Interviewer: An arginine on one of the target's helices meets the nanobody's CDR3 loop through both hydrogen bonds and packing. The target is a DUF1801 domain-containing protein from Serratia.

Its sequence is: MVQQVRRIAAACGNGVTESVKYGGIMFAHSQFFCGVFAYRHHVTVEFGHGYRLADSHNQLEGSGQYRRHIKLHSPAEVKSKHLADYIQQAYALTTG

The nanobody, our binder, starts as: EVQLVESGGGLVQAGGSLRLSCVASGIGSDLDYMAWYRQPPGNERDWVATIIYDNIYYADSVKGRFTVSRDNAKNTLYLQMNSLEPEDTATYYCWDFIEDIWGQGTLVTVSS

Structure prediction before any mutation:
Amino acid sequence: MVQQVRRIAAACGNGVTESVKYGGIMFAHSQFFCGVFAYRHHVTVEFGHGYRLADSHNQLEGSGQYRRHIKLHSPAEVKSKHLADYIQQAYALTTG
Amino acid sequence: EVQLVESGGGLVQAGGSLRLSCVASGIGSDLDYMAWYRQPPGNERDWVATIIYDNIYYADSVKGRFTVSRDNAKNTLYLQMNSLEPEDTATYYCWDFIEDIWGQGTLVTVSS
Repeated sequence: MVQQVRRIAAACGNGVTESVKYGGIMFAHSQFFCGVFAYRHHVTVEFGHGYRLADSHNQLEGSGQYRRHIKLHSPAEVKSKHLADYIQQAYALTTG
Repeated sequence: EVQLVESGGGLVQAGGSLRLSCVASGIGSDLDYMAWYRQPPGNERDWVATIIYDNIYYADSVKGRFTVSRDNAKNTLYLQMNSLEPEDTATYYCWDFIEDIWGQGTLVTVSS
């Protein structure tokens, strides 16, 4: 699951960088747009400005003012939860 | 198992056009999560375009000149390259970034 998230982030465009922070991998294009964190039984993808994402698939979780996340319990959920759409939206916020 | 085969590369003069093909085969193959990358001679791979369902995203350097399309009946992804410049010279690869499958590449050479 973590490797699929890394590949999706890289596929968003040129200039995506990775850094190890906060016990996970953070993805940036001039600024951070999401992170991936592995746990014993799931992976969580965090969006620092998740409130700005269009939740067309009703997959965003979180009750805070700004942050949203998506939990992945299996590799199949990468597609079924439309993770690439959310990551691309977050990347797009950094470009414009 | 998914396999990707690129074709359609060749030598073309500046200002010319080429259409590249990426044929996907094997069980589980689809064209919903694909990317085009290119590797100029002696340089690292450079992002060209990404396909996420019906949405297609382009690098600024090719926007307006390159167009991605699909033919699902032939399980083929296309890259139409117009107004080619010498800087477009590279080996072009298609990538299934969910399954982490790359094609072998097709060489495009643009002469001045």

How does it sit there?

Designer: Every structure and outcome here comes from a model's prediction, and none from an experiment. That arginine is the target's Arg7. CDR3 covers it and its helix neighbours Ile8 and Ala11, while the framework reaches the target's loop at Gly13 and Asn14. CDR1 and much of CDR2 face a second stretch of the target, from Lys79 to Gln88. Each step makes a substitution in the parent sequence, meaning the best binder so far.

Interviewer: Does p.Tyr57Leu undermine what the parent sequence already does well?

Designer: Yes, predicted binding falls sharply. The binder's Tyr57, in CDR2, rests against the target's Gln88, and with leucine the nanobody has no reliable placement. A flat ring may cover the glutamine better than a branched chain can.

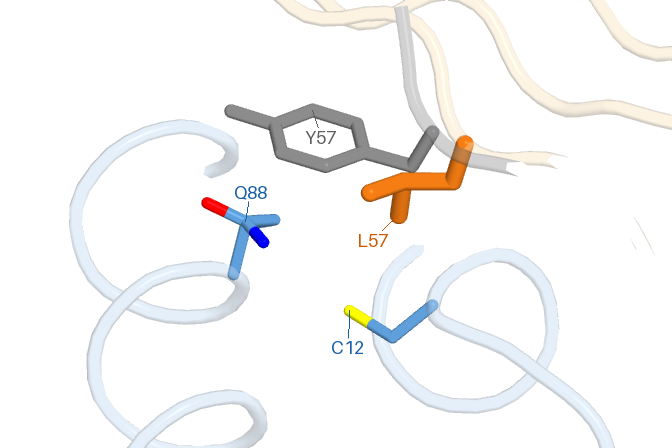
p.Tyr57Leu, with the old side chain in gray, the new one in orange, and the target's Cys12 and Gln88 in blue. Here and below, any dashes link polar atoms that lie close in one sampled model; the text follows the consensus of the predictions, so the two can differ.

Interviewer: What happens to binding if we go with p.Tyr33Ile?

Designer: It is predicted to get much weaker. Tyr33 in CDR1 lies against the target's Lys79 and Ala84, and the variant gives no trustworthy complex. Isoleucine is hydrophobic but probably lacks the reach to span both.

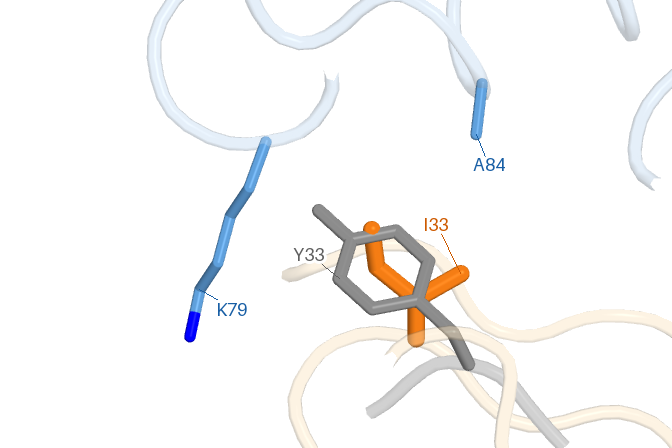
p.Tyr33Ile beside the target's Lys79 and Ala84.

Interviewer: How does p.Trp95Tyr alter the interaction?

Designer: The modelled interaction is greatly diminished. Trp95 in CDR3 covers the target's Arg7 and Ala11, while tyrosine leaves the binding mode uncertain. Tryptophan's broad face suits an arginine, and a single ring may be too small here.

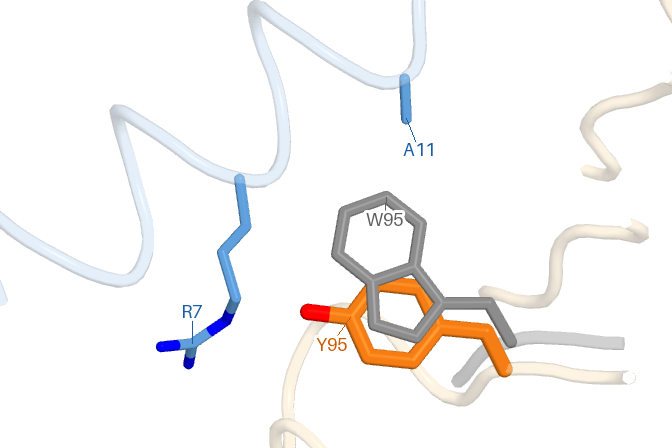
p.Trp95Tyr with the target's Arg7 and Ala11.

Interviewer: I'm thinking about p.Tyr57Ala. Worth it?

Designer: Probably not, as binding is predicted to fall steeply. Alanine removes the ring that meets the target's Gln88, and no dependable arrangement emerges. Together with leucine, this suggests that a nonpolar side chain alone is not enough.

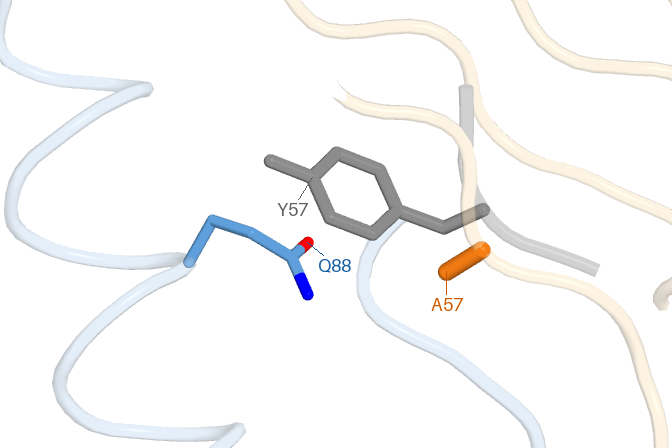
p.Tyr57Ala near the target's Gln88.

Interviewer: Does p.Thr50Leu undermine the parent sequence?

Designer: No, it builds on it, with better predicted binding. Thr50 in CDR2 touches the target's Ala11 and hydrogen-bonds to its backbone. Leucine gives up that bond but contacts both Ala11 and Cys12, while the binder's Trp47 stops packing against the target's Asn14. Covering these small, hydrophobic residues seems to outweigh the losses. Leu50 is carried forward.

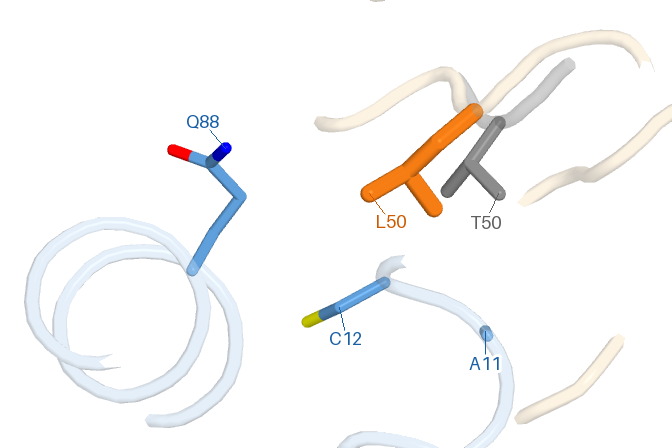
p.Thr50Leu with the target's Ala11, Cys12 and Gln88.

Interviewer: What happens with p.Tyr57Glu?

Designer: Expected binding gets far weaker. In the new parent sequence, Tyr57 hydrogen-bonds to the target's Gln88 as well as leaning on it. Glutamate hardly reaches that residue, so polarity without the ring appears insufficient too.

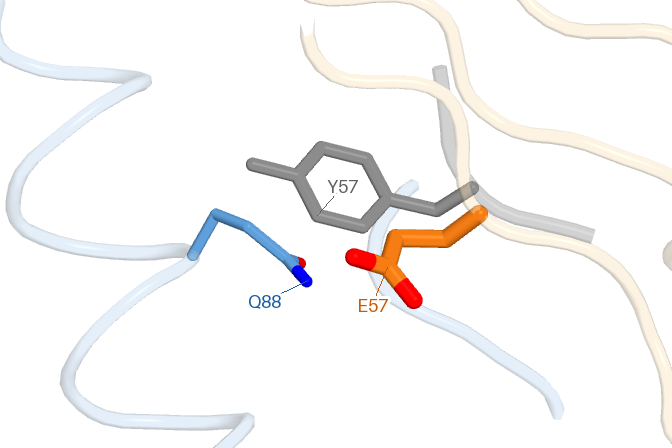
p.Tyr57Glu beside the target's Gln88.

Interviewer: Tell me how p.Ile98Trp alters the interaction.

Designer: It is much diminished in the prediction. Ile98 in CDR3 fits against the target's Ile8 and Lys79, and its backbone hydrogen-bonds to Arg7. The tryptophan variant cannot be placed with confidence, perhaps because its bulk crowds a space suited to isoleucine.

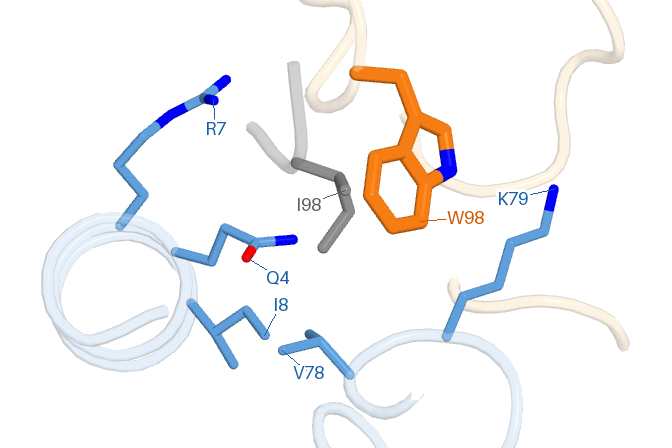
p.Ile98Trp among the target's Gln4, Arg7, Ile8, Val78 and Lys79.

Interviewer: Is p.Asn55Arg worth it?

Designer: Not for binding, where little change is expected. Asn55 in CDR2 only grazes the target's Asp85, and arginine forms a salt bridge with it. The cost of shedding water and ordering a long side chain may cancel that attraction. The parent sequence keeps Asn55.

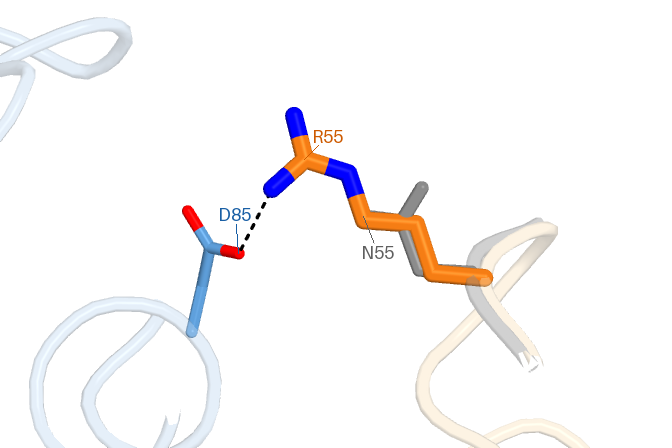
p.Asn55Arg with the target's Asp85.

Interviewer: Does p.Asp100Gly undercut what is already there?

Designer: No, predicted binding improves. Asp100 in CDR3 sits against the target's Arg7 without forming a salt bridge. Glycine scarcely contacts Arg7, but the binder's Phe97 now packs against it, although Leu50 loses touch with the target's Cys12. Glycine's flexibility may let the loop settle its aromatic ring onto the arginine. Gly100 joins the parent sequence.

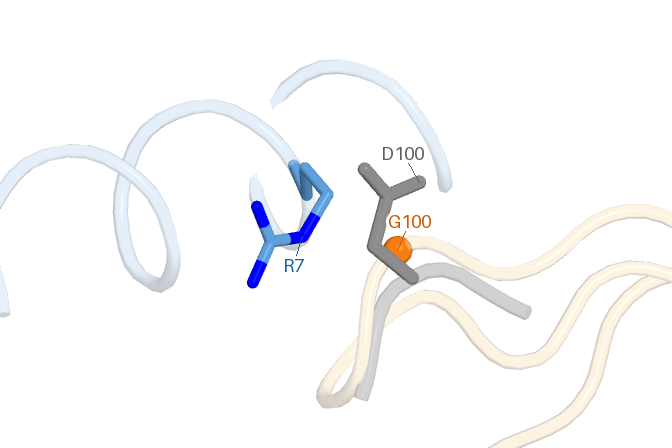
p.Asp100Gly near the target's Arg7.

Interviewer: What happens if we go with p.Leu50Tyr?

Designer: Computed binding gets much weaker. The binder's Leu50 rests on the target's Ala11, and tyrosine yields no convincing complex. Since leucine improves on threonine, the position seems to welcome a medium hydrophobic chain but lack room for a long, rigid ring.

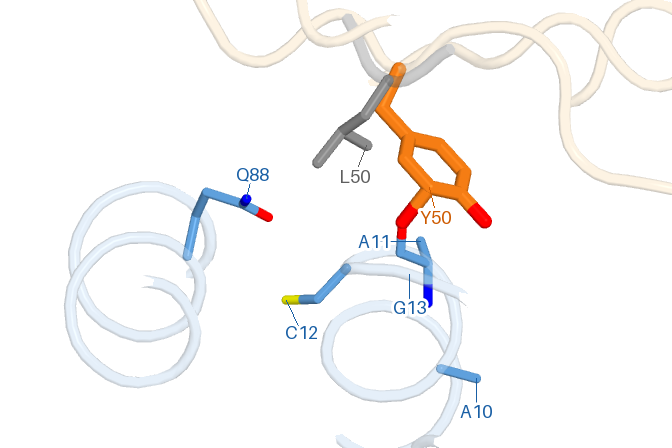
p.Leu50Tyr with the target's Ala10, Ala11, Cys12, Gly13 and Gln88.

Interviewer: How does p.Phe97Asp change the interaction?

Designer: The predicted interaction is severely diminished. Phe97 in CDR3 contacts the target's Arg7, Ile8 and Ala11, and its backbone hydrogen-bonds to Arg7. With aspartate, the placement is unreliable. An acid might look attractive near arginine, but it would probably bury a charge against the two nonpolar residues.

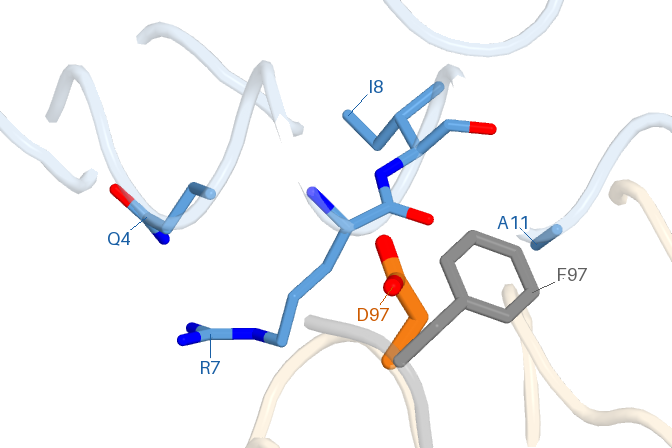
p.Phe97Asp laid onto the parent sequence's pose, with the target's Gln4, Arg7, Ile8 and Ala11.

Interviewer: I'm considering p.Tyr33Glu. Worth it?

Designer: Probably not, since a large loss is predicted. Glutamate could in principle pair with the target's Lys79, but no clear binding mode appears. As with isoleucine, the likely problem is losing the ring that lies across Lys79 and Ala84.

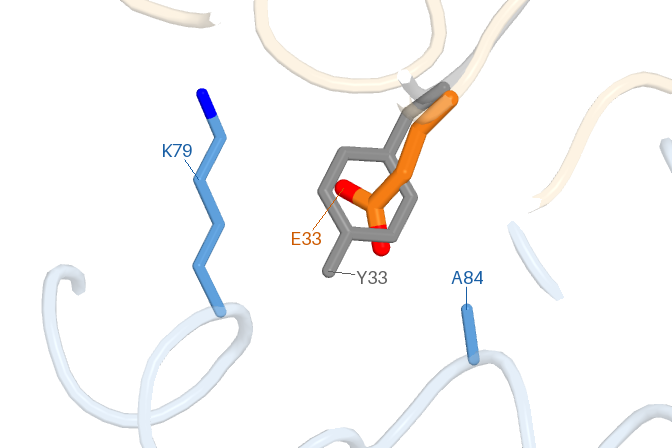
p.Tyr33Glu laid onto the parent sequence's pose, with the target's Lys79 and Ala84.

Interviewer: Does p.Tyr53Glu undermine the parent sequence?

Designer: No, it adds to the predicted binding. At this stage Tyr53 in CDR2 only leans on the target's His82. Glutamate hydrogen-bonds to that histidine, and the binder's Asp30 gains packing against the target's Lys79. A polar partner may suit this loop histidine better than a bulky ring. Glu53 is kept.

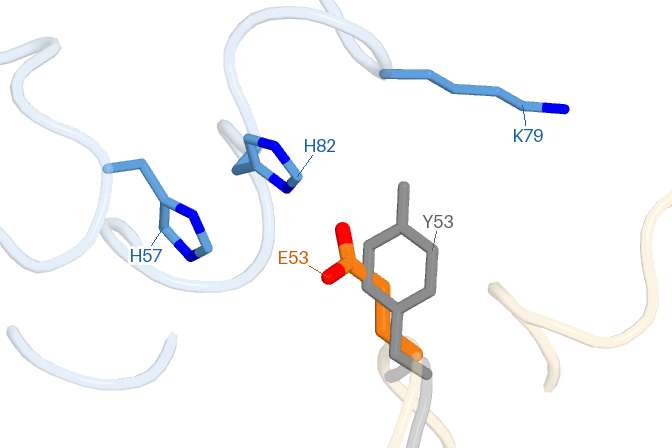
p.Tyr53Glu with the target's His57, Lys79 and His82.

Interviewer: What happens to binding with p.Phe97Leu?

Designer: It is predicted to weaken greatly. Leucine keeps the backbone bond to the target's Arg7 and the contact with Ala11, but no longer packs against Arg7 or Ile8. Elsewhere, the binder's Asp30 and Ile52 lose packing with the target's Lys79 and Asp85 respectively, and the binder's Asp46 loses a hydrogen bond to the target's Asn14. The ring may help seat the whole nanobody.

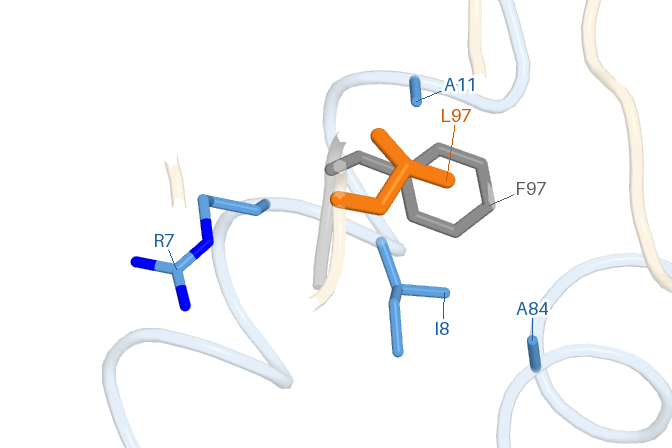
p.Phe97Leu beside the target's Arg7, Ile8, Ala11 and Ala84.

Interviewer: And how does p.Phe97Asn alter the interaction?

Designer: It is heavily diminished in the model. The ring covering the target's Arg7, Ile8 and Ala11 is gone, and no credible pose remains. Asparagine is neutral, so charge is unlikely to be aspartate's only problem.

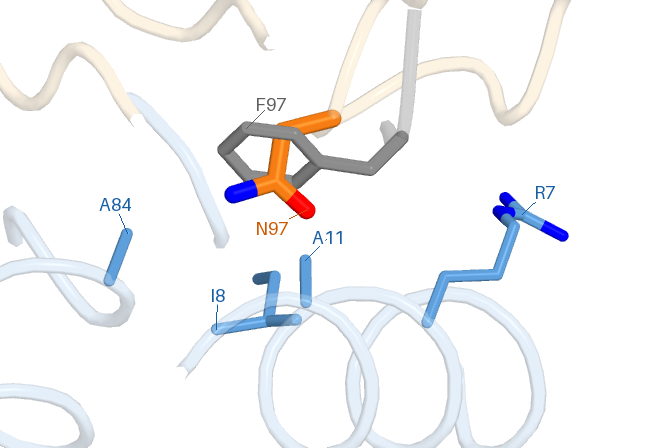
p.Phe97Asn with the target's Arg7, Ile8, Ala11 and Ala84.

Interviewer: Would p.Phe97Tyr be worth it?

Designer: Not for binding, which is expected to stay about the same. Tyrosine retains the backbone bond to the target's Arg7 and the packing against Ile8 and Ala11, though not against Arg7. This points to the aromatic ring as the important feature. Phe97 stays.

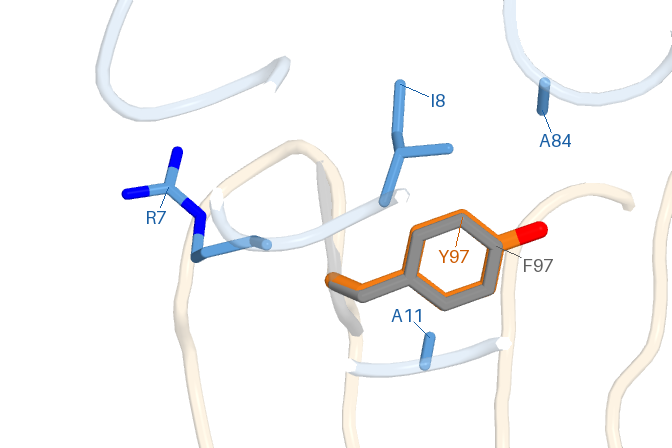
p.Phe97Tyr near the target's Arg7, Ile8, Ala11 and Ala84.

Interviewer: Does p.Gly100Thr undermine what the parent sequence does well?

Designer: Yes, predicted binding drops a long way. The binder's Gly100 only brushes the target's Arg7, and threonine gives no reliable complex, so contacts do not explain the loss. Because aspartate is tolerated here, threonine's branching next to the backbone may be what disturbs the loop.

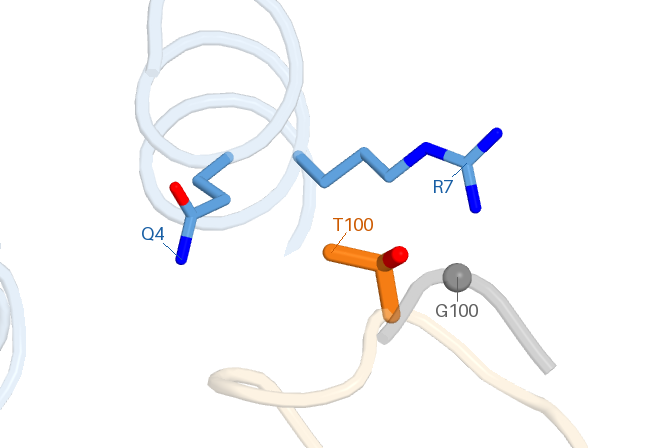
p.Gly100Thr with the target's Gln4 and Arg7.

Interviewer: What happens with p.Tyr57Leu in the current parent sequence?

Designer: Predicted binding gets weaker, though the drop is smaller than in the starting design. Leucine now sits against the target's Gln88 but lacks tyrosine's hydrogen bond to it. The substitutions gathered along the way may cushion the loss. Tyr57 remains.

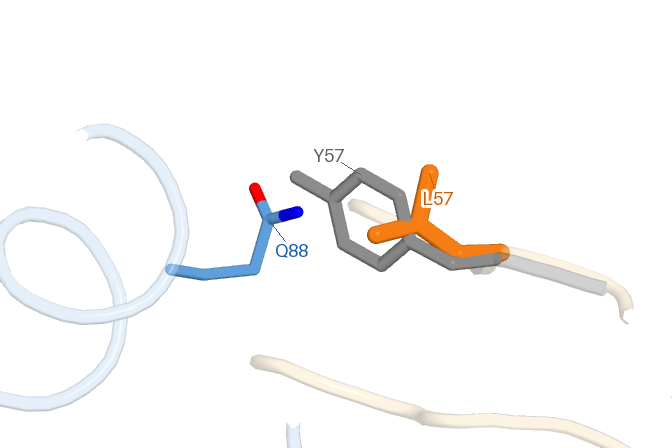
p.Tyr57Leu beside the target's Gln88.

Interviewer: Which design comes out best overall?

Designer: The one carrying p.Thr50Leu, p.Tyr53Glu and p.Asp100Gly. It is predicted to bind far better than the start, and its interface is modelled with confidence.

Its sequence is: EVQLVESGGGLVQAGGSLRLSCVASGIGSDLDYMAWYRQPPGNERDWVALIIEDNIYYADSVKGRFTVSRDNAKNTLYLQMNSLEPEDTATYYCWDFIEGIWGQGTLVTVSS

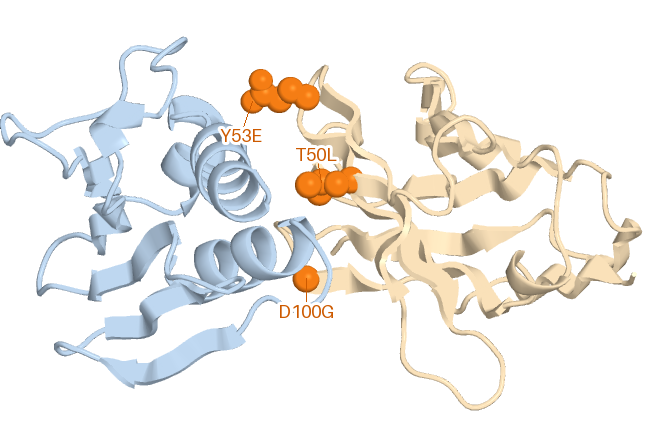
The whole final complex, with the target in pale blue, the binder in pale orange and the side chains that differ from the start as orange spheres.

Interviewer: So what does this target want from a binder?

Designer: The predictions favor aromatic and hydrophobic cover over the target's Arg7, Ile8 and Ala11. In the binder, that means tryptophan at 95, phenylalanine or tyrosine at 97, isoleucine at 98 and leucine at 50, with the backbone at 97 and 98 hydrogen-bonding to the arginine and a glycine nearby at 100.

On the second stretch, they favor the binder's Tyr33 across the target's Lys79 and Ala84, its Tyr57 against Gln88, and its Glu53 as a hydrogen-bond partner for His82. The binder's Asp30, Tyr37, Asp46, Trp47 and Ile52 also make contacts, though no substitution tests them.

They disfavor replacing the rings at binder positions 33, 57 and 97 with aliphatic or polar chains, shrinking the ring at 95, putting large aromatics at 50 or 98, and placing threonine at 100. An added salt bridge to the target's Asp85 brings no predicted gain, and the target's Arg7 and Lys79 appear better served by the rings at 97 and 33 than by acids in their place.